The target is a DUF427 domain-containing protein from Paracoccaceae.

Target sequence: MASDIRIRKVPGRWVVRSDGAVLAETADALELEEDTLAPIILFPREDVAMAFLDAEGREDRALGTTQHFALVDASTTTPAVAWSVETPHADAARLAGHIAFDMRKVTVERL

Starting minibinder sequence: SDEAVEALLGLSNEDFVRVLEAAVAELRRQGRDADRLARQVRFARRNPERLTPIRKARLIAAFREEGAFPTLRAELRRQ

Predicted structure:
């Protein structure tokens, strides 16, 4: 069976924090659900502090070509903090222009 | 040409953030949409230790992409 994905706009204001600082904040978040995977909250790229994310690799994945990002500062690099589907397949077209974060490395929460 | 950029990059992290915050405030006083820039500047304010020269350069580039570099340059001169 092809993967069951659902993409919907979720209510509320959402934030991504790293060590207390805000990497993203939006009222226009999307939720991606895939089969048995935990839901993923995605942020419009324009609502993300992109200056603090470094592109680090691309790969072709089920949803489309995916760009990965690291969070880098003067003393540390936290790889694979975020990703975006740059060229989503048709059933994932709504993900275009959005950034997802790894919730094990940063905090994603609704305010 | 590049003199303003070099001056901005030569500021301490605190002074750099202060100048960018002033520029965001001025854009808003002019009635311009500065929300994208404000979010990036807020992250810099909350994480000054993460401001490397390359991060500063990316923030300056973000002001250029928004057509806001003249405002940023003017605020630098007021410091």
């Amino acid at each position: 069976m092809a993967s069951d994905i659902r993409i919907r706009k979720v209510p509320g204001r959402w934030v991504v924090r790293s060590d207390g600082a805000v990497l993203a904040e939006t009222a226009d978040a999307l939720e991606l659900e895939e089969d048995t995977l935990a839901p993923i909250i995605l942020f419009p790229r324009e609502d993300v502090a992109m200056a603090f994310l470094d592109a680090e690799g691309r790969e072709d994945r089920a949803l489309g070509t995916t760009q990965h990002f690291a969070l880098v500062d003067a003393s540390t690099t936290t790889p694979a903090v975020a990703w975006s589907v740059e060229t989503p397949h048709a059933d994932a077209a709504r993900l275009a222009g959005h950034i997802a974060f790894d919730m094990r490395k940063v905090t994603v929460e609704r305010l | 040409s590049d003199e303003a950029v070099e001056a901005l990059l030569g500021l301490s992290n605190e002074d750099f953030v202060r100048v960018l915050e002033a520029a965001v405030a001025e854009l808003r006083r002019q009635g311009r949409d500065a929300d994208r820039l404000a979010r990036q500047v807020r992250f810099a304010r909350r994480n000054p230790e993460r401001l490397t020269p390359i991060r500063k350069a990316r923030l300056i580039a973000a002001f250029r992409e928004e057509g806001a570099f003249p405002t940023l340059r003017a605020e630098l001169r007021r410091q």

Every structure and outcome here comes from computer prediction, and none has been measured in an experiment.

What happens with leucine in place of the binder's Arg50 and tyrosine in place of Arg55? In the starting design, our first template, Arg50 forms salt bridges with the target's Asp19 and Asp73. Arg55 pairs with the target's Asp54 and hydrogen bonds to the backbone of Ala51 and Val72, and both arginines lie against its Phe52. Predicted binding is far weaker, and no reliable pose emerges. Losing both positive charges beside an acidic patch is a plausible cause.

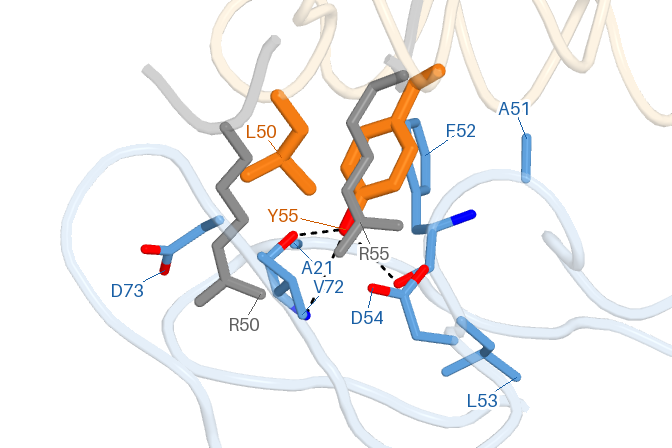
Leu50 and Tyr55 near the target's Phe52, Asp54 and Asp73, with old side chains gray, new ones orange and target residues blue. These views use one predicted model apiece and draw its polar contacts as dashes; the text follows the consensus of the predictions, so the two can differ.

How does methionine fare in place of Arg36, which rests on the target's Glu46 from the binder's third helix? Predicted binding weakens, and the model cannot place the binder with confidence. Methionine is long and flexible but neutral, so a loose attraction to the glutamate may be lost.

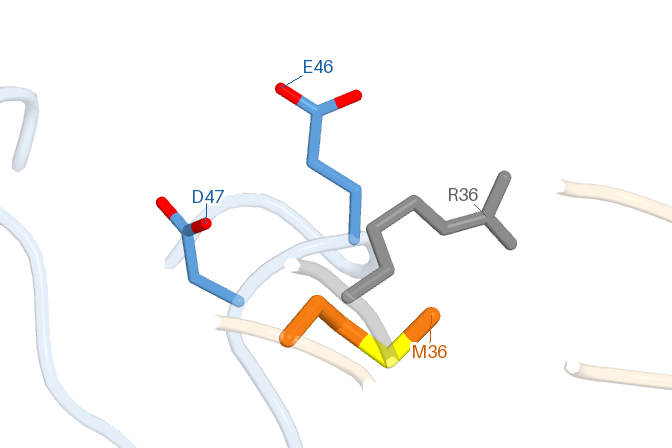
Methionine in place of Arg36, beside the target's Glu46 and Asp47.

And glutamate in place of that same Arg36, with alanine in place of Arg55, the partner of the target's Asp54? This design also has weaker predicted binding and an uncertain pose. Glutamate could repel the target's Glu46, while alanine cannot make arginine's polar contacts. Either might be responsible.

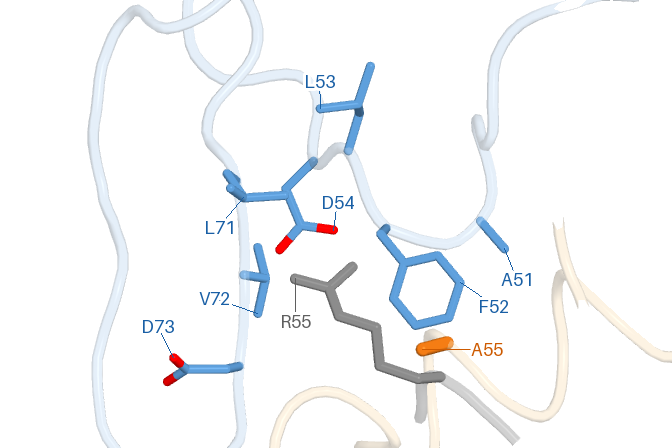
Alanine in place of Arg55, near the target's Phe52, Asp54 and Val72.

What does isoleucine do in place of Phe43, whose ring sits on the third helix against the target's Ala21, Val22, Leu23, Ala49 and Phe52? Predicted binding drops, with no dependable pose to inspect. Both residues are hydrophobic, but a smaller, branched side chain probably covers this broad patch less well than a flat ring.

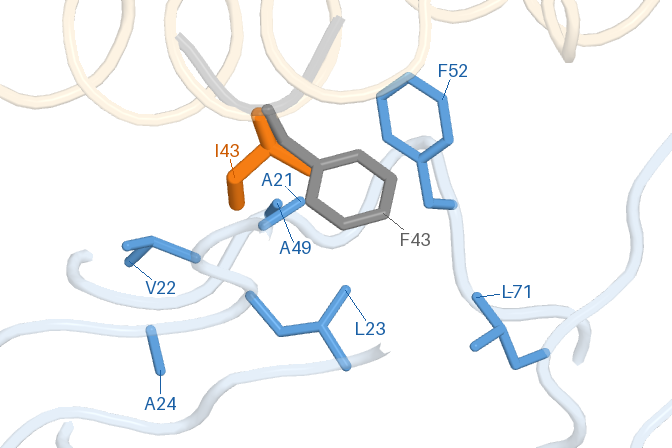
Isoleucine in place of Phe43, with the designs overlaid, near the target's Ala21, Leu23, Ala49 and Phe52.

What about leucine in place of Arg58, a fourth-helix residue that touches the target's Ala51 and forms a salt bridge with its Asp54? The substitution weakens predicted binding and leaves the pose unresolved. Leucine could suit the alanine, but it offers the aspartate no polar partner.

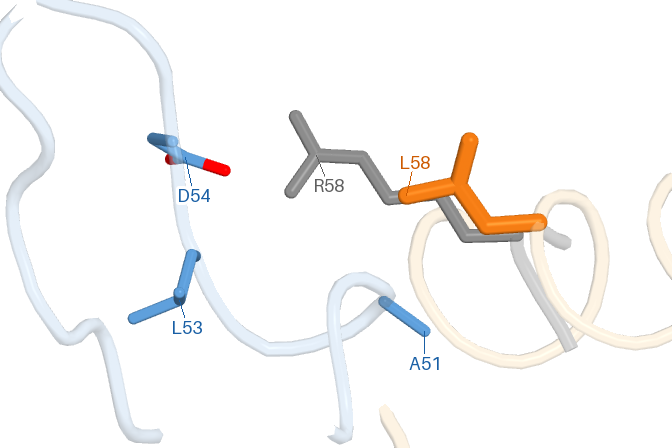
Leucine in place of Arg58, near the target's Ala51, Leu53 and Asp54.

How does a polar residue compare, with asparagine in place of Arg58 facing the target's Ala51 and Asp54? Predicted binding is much weaker than the template's, again without a trustworthy pose. This template may need arginine's charge or reach, both of which asparagine and leucine lack.

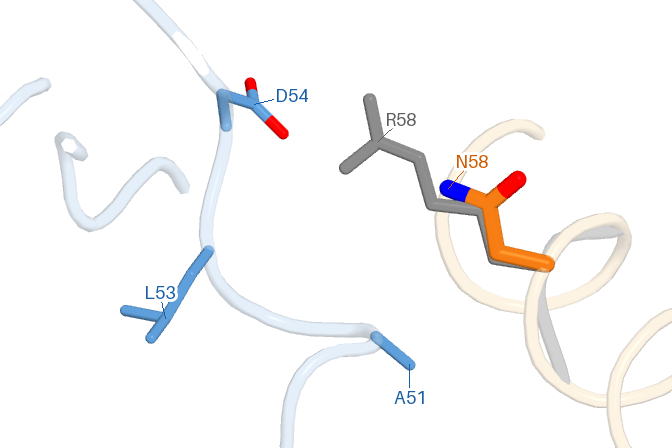
Asparagine in place of Arg58, with the designs overlaid, near the target's Ala51 and Asp54.

What follows from histidine in place of both Arg50 and Ile54? Arg50 ends the third helix and pairs with the target's Asp19 and Asp73, while Ile54, on the fourth helix, makes no lasting contact. Predicted binding becomes far stronger, and this design is the new template. His50 gives up the salt bridges and settles against the target's Gly20, Ala21 and Phe52. His54 lies against the target's Val72 and hydrogen bonds to its Asp54, and the binder's Arg58 gains a hydrogen bond to the target's Leu53 backbone. Compact polar rings seem to suit this mixed surface, though neither histidine can be credited alone.

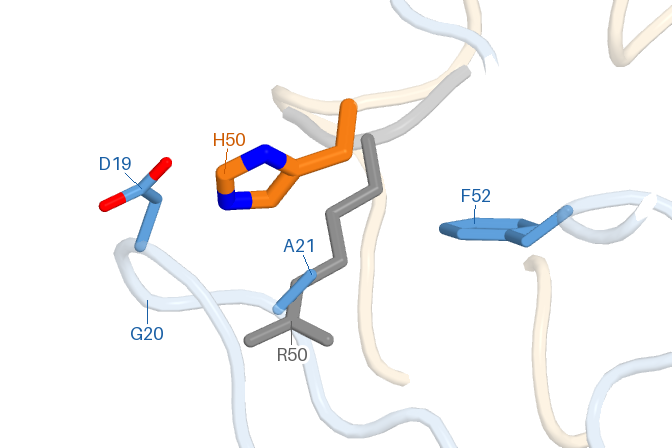
Histidine in place of Arg50, with the designs overlaid, near the target's Asp19, Gly20, Ala21 and Phe52.

What is the effect of glutamine in place of Arg39, which extends from the third helix to touch the target's Glu46 and pair with its Asp47? Predicted binding falls sharply. Gln39 still touches the glutamate, but the salt bridge is gone. Since nothing else was substituted, this is good evidence that the acidic loop favors a long, positively charged partner.

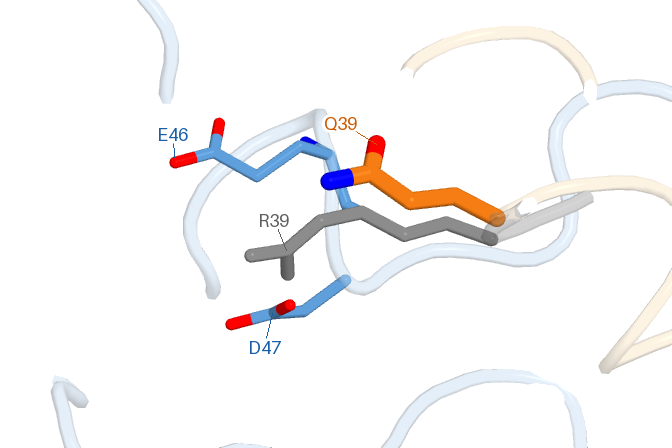
Glutamine in place of Arg39, beside the target's Glu46 and Asp47.

What comes of tyrosine in place of Gln40 and tryptophan in place of Arg55? In this template, Gln40 hydrogen bonds to the target's backbone at Val48 and Met50, while Arg55 does so at Val72 and leans on Phe52. The result is far weaker predicted binding, with no convincing pose. Bulky, rigid rings may be unable to reach the backbone groups that the slender originals find.

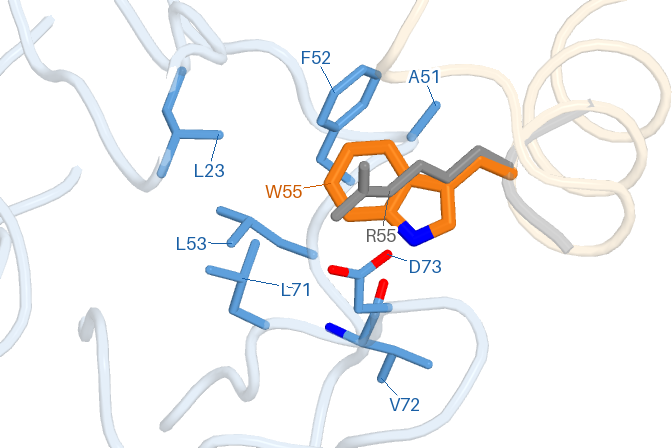
Tryptophan in place of Arg55, with the designs overlaid, near the target's Phe52, Val72 and Asp73.

What if the only substitution is phenylalanine in place of Gln40, the partner of the target's Val48 and Met50 backbone? Predicted binding is weaker. Phe40 rests against Met50 but cannot make the hydrogen bonds. Elsewhere, the binder's Arg39 loses its salt bridge, His50 leaves the target's Phe52, and the binder's Arg46 comes close to the target's like-charged Arg17. The glutamine's amide probably helps hold the whole helix in position.

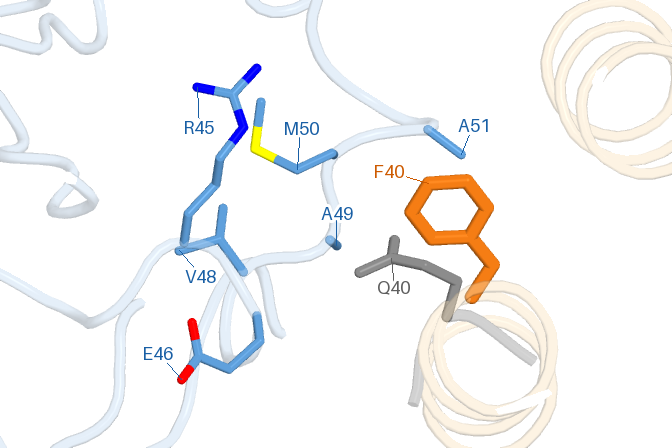
Phenylalanine in place of Gln40, near the target's Val48, Ala49 and Met50.

How does asparagine in place of Arg58 fare now that the histidines are present? Here Arg58 hydrogen bonds to the target's backbone at Met50 and Leu53, touches Ala51 and pairs with Asp54. This time predicted binding is stronger, and the design becomes the template. Asn58 stays against the target's Ala51 and hydrogen bonds to its backbone and to Asp54. With the binder's His54 also engaging that aspartate, a short neutral amide may now be enough. The same substitution was very costly in the starting design, so its value depends on its surroundings.

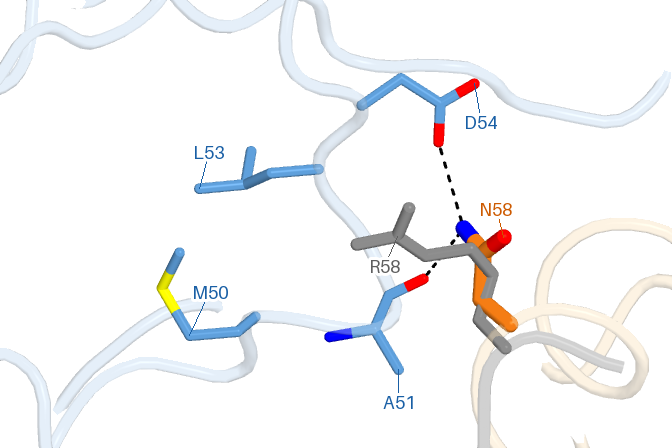
Asparagine in place of Arg58, near the target's Met50, Ala51, Leu53 and Asp54.

What happens with alanine in place of Phe43, serine in place of Asn47 and glutamate in place of Arg55? Phe43 now covers the target's Ala24, Asp47, Val48 and Ala49. Asn47 touches the target's Ala21 and Phe52 and hydrogen bonds to its Val22 backbone, while Arg55 holds its Phe52 and Val72. Predicted binding suffers heavily, and the binder has no reliable placement. The smaller residues probably leave gaps, and glutamate may repel the target's Asp73, but these effects cannot be separated.

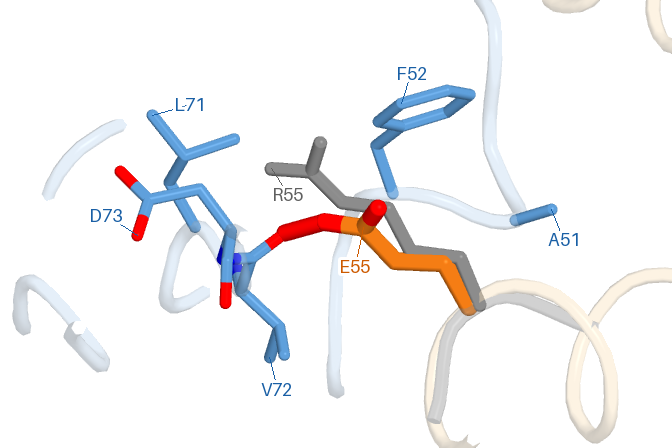
Glutamate in place of Arg55, near the target's Phe52, Val72 and Asp73.

What about valine in place of Pro48, alanine in place of Glu75 and glutamate in place of Arg77? The first sits in the third helix and the others in the fifth, and none is in steady contact with the target. Predicted binding strengthens, so all three pass into the template. The new residues also stay clear of the target, although His50 gains a hydrogen bond to the target's Gly20 backbone. A subtle change in the binder's shape or stability is possible, but the contacts do not reveal which substitution matters or why.

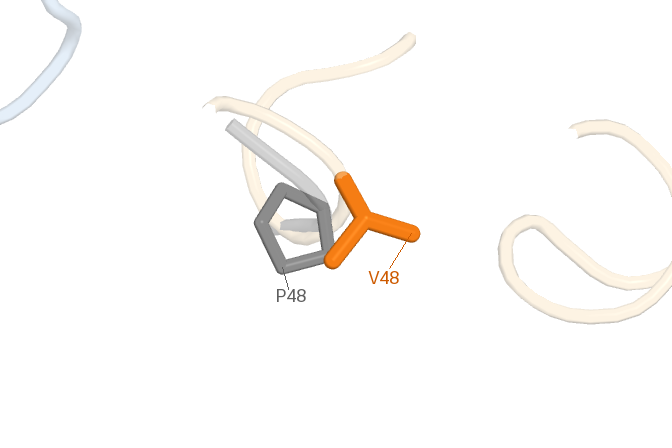
Valine in place of Pro48, with no target residue close enough to be drawn.

What does tyrosine do in place of Leu59, which touches the target's Ala51 from the fourth helix? Predicted binding is essentially unchanged, and the template keeps leucine. Tyr59 makes the same contact, suggesting that there is room for a ring but little for it to gain.

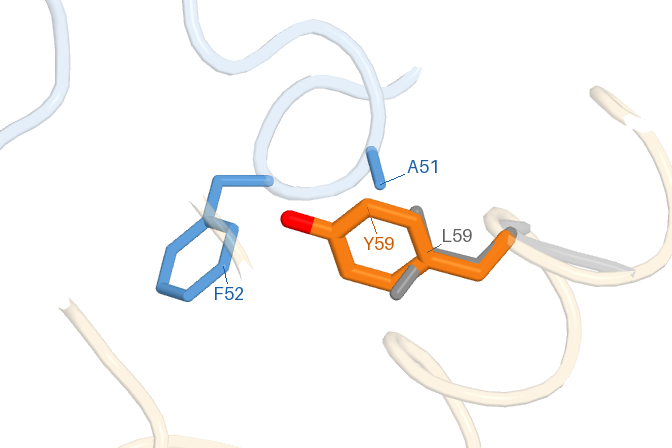
Tyrosine in place of Leu59, near the target's Ala51 and Phe52.

How does the design respond to alanine in place of Arg46 and methionine in place of Arg55? In this template, Arg46 touches the target's Val22 and pairs with its Glu25. Arg55 lies on the target's Phe52, hydrogen bonds to its Val72 backbone and pairs with its Asp73. A large loss in predicted binding follows. Ala46 makes no lasting contact, Met55 only rests against Phe52 and Asp73, and His50 loses its backbone hydrogen bond. Methionine seems to mimic arginine's greasy stem but not its charged tip, though the loss at position 46 could matter as much.

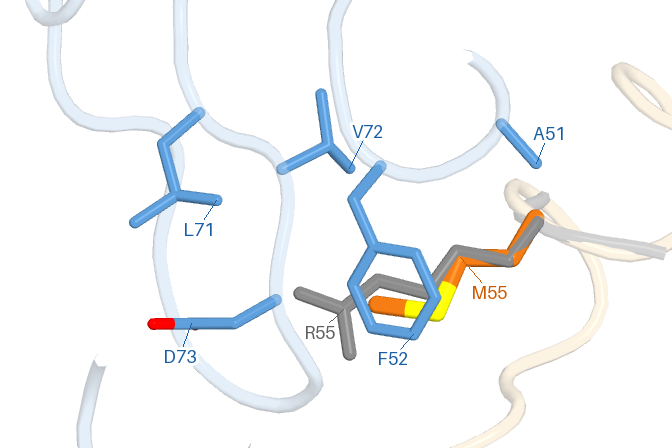
Methionine in place of Arg55, near the target's Phe52, Val72 and Asp73.

What results from histidine in place of Gln40, proline in place of His50 and glutamine in place of Arg55? The originals hydrogen bond to the target's backbone at Val48 and Met50, at Gly20, and at Val72, respectively. Predicted binding is far weaker. His40 only grazes the target's Met50 and Ala51, and Pro50 loses steady contact. Gln55 keeps the Phe52 contact and the Val72 hydrogen bond but has no salt bridge to Asp73, and the binder's Arg39 loses its own to the target's Asp47. The cost is probably shared across these losses.

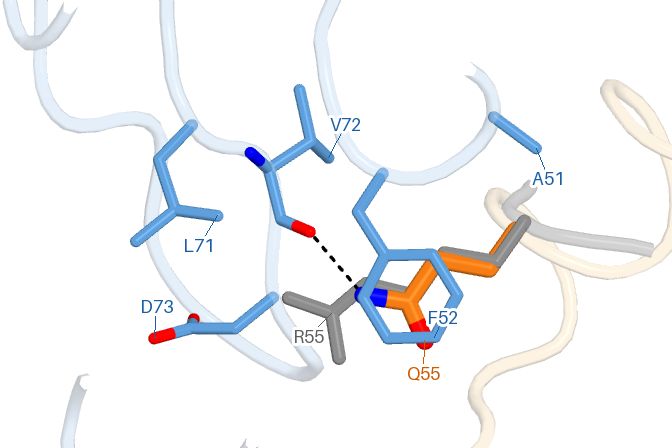
Glutamine in place of Arg55, near the target's Phe52, Val72 and Asp73.

What about valine in place of Gln40 and phenylalanine in place of Arg55, putting hydrophobic residues where the template contacts the target's Val48 and Met50 and its Phe52, Val72 and Asp73? Predicted binding again declines steeply. Val40 has no steady contact, and the binder's His50 slips off the target's Phe52. Phe55 nestles against the target's Phe52, Leu71 and Val72, but this packing apparently cannot make up for the polar contacts lost at the two positions.

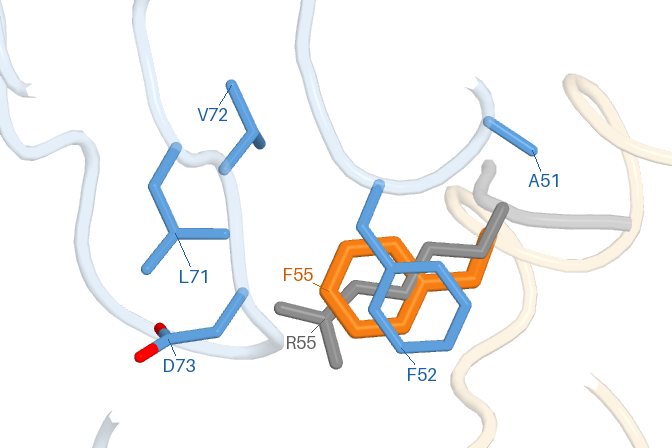
Phenylalanine in place of Arg55, near the target's Phe52, Leu71 and Val72.

The best design overall carries Val48, His50, His54, Asn58, Ala75 and Glu77. Its predicted binding is far stronger than the starting design's, and its interface is modelled with confidence.

Final sequence: SDEAVEALLGLSNEDFVRVLEAAVAELRRQGRDADRLARQVRFARRNVEHLTPHRKANLIAAFREEGAFPTLRAALERQ

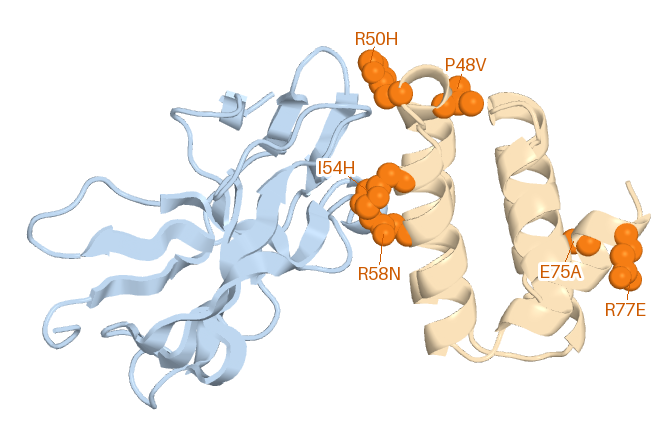
The final complex, with the target pale blue, the binder pale orange and the side chains that differ from the start as orange spheres.

The predictions favor a binder whose third and fourth helices cover the hydrophobic surface around the target's Ala21, Ala49, Ala51 and Phe52 while pairing with nearby acids and exposed backbone. Single substitutions support arginine at binder position 39 for the target's Asp47, glutamine at 40 for the backbone of Val48 and Met50, and phenylalanine's broad ring at 43. Histidines at 50 and 54 are favored as a pair, and with them present, asparagine is preferred at 58. Position 59 accepts leucine or tyrosine.

Arg46, Asn47 and Arg55 also look worth keeping, although they were only ever replaced alongside other residues. Arg55 is especially well matched, with a stem for the target's Phe52 and a tip for its Val72 backbone and Asp73. The predictions argue against trading these polar contacts for hydrophobic bulk, shrinking Phe43, or removing the positive charge at 36 or 39 that faces the target's Glu46 and Asp47.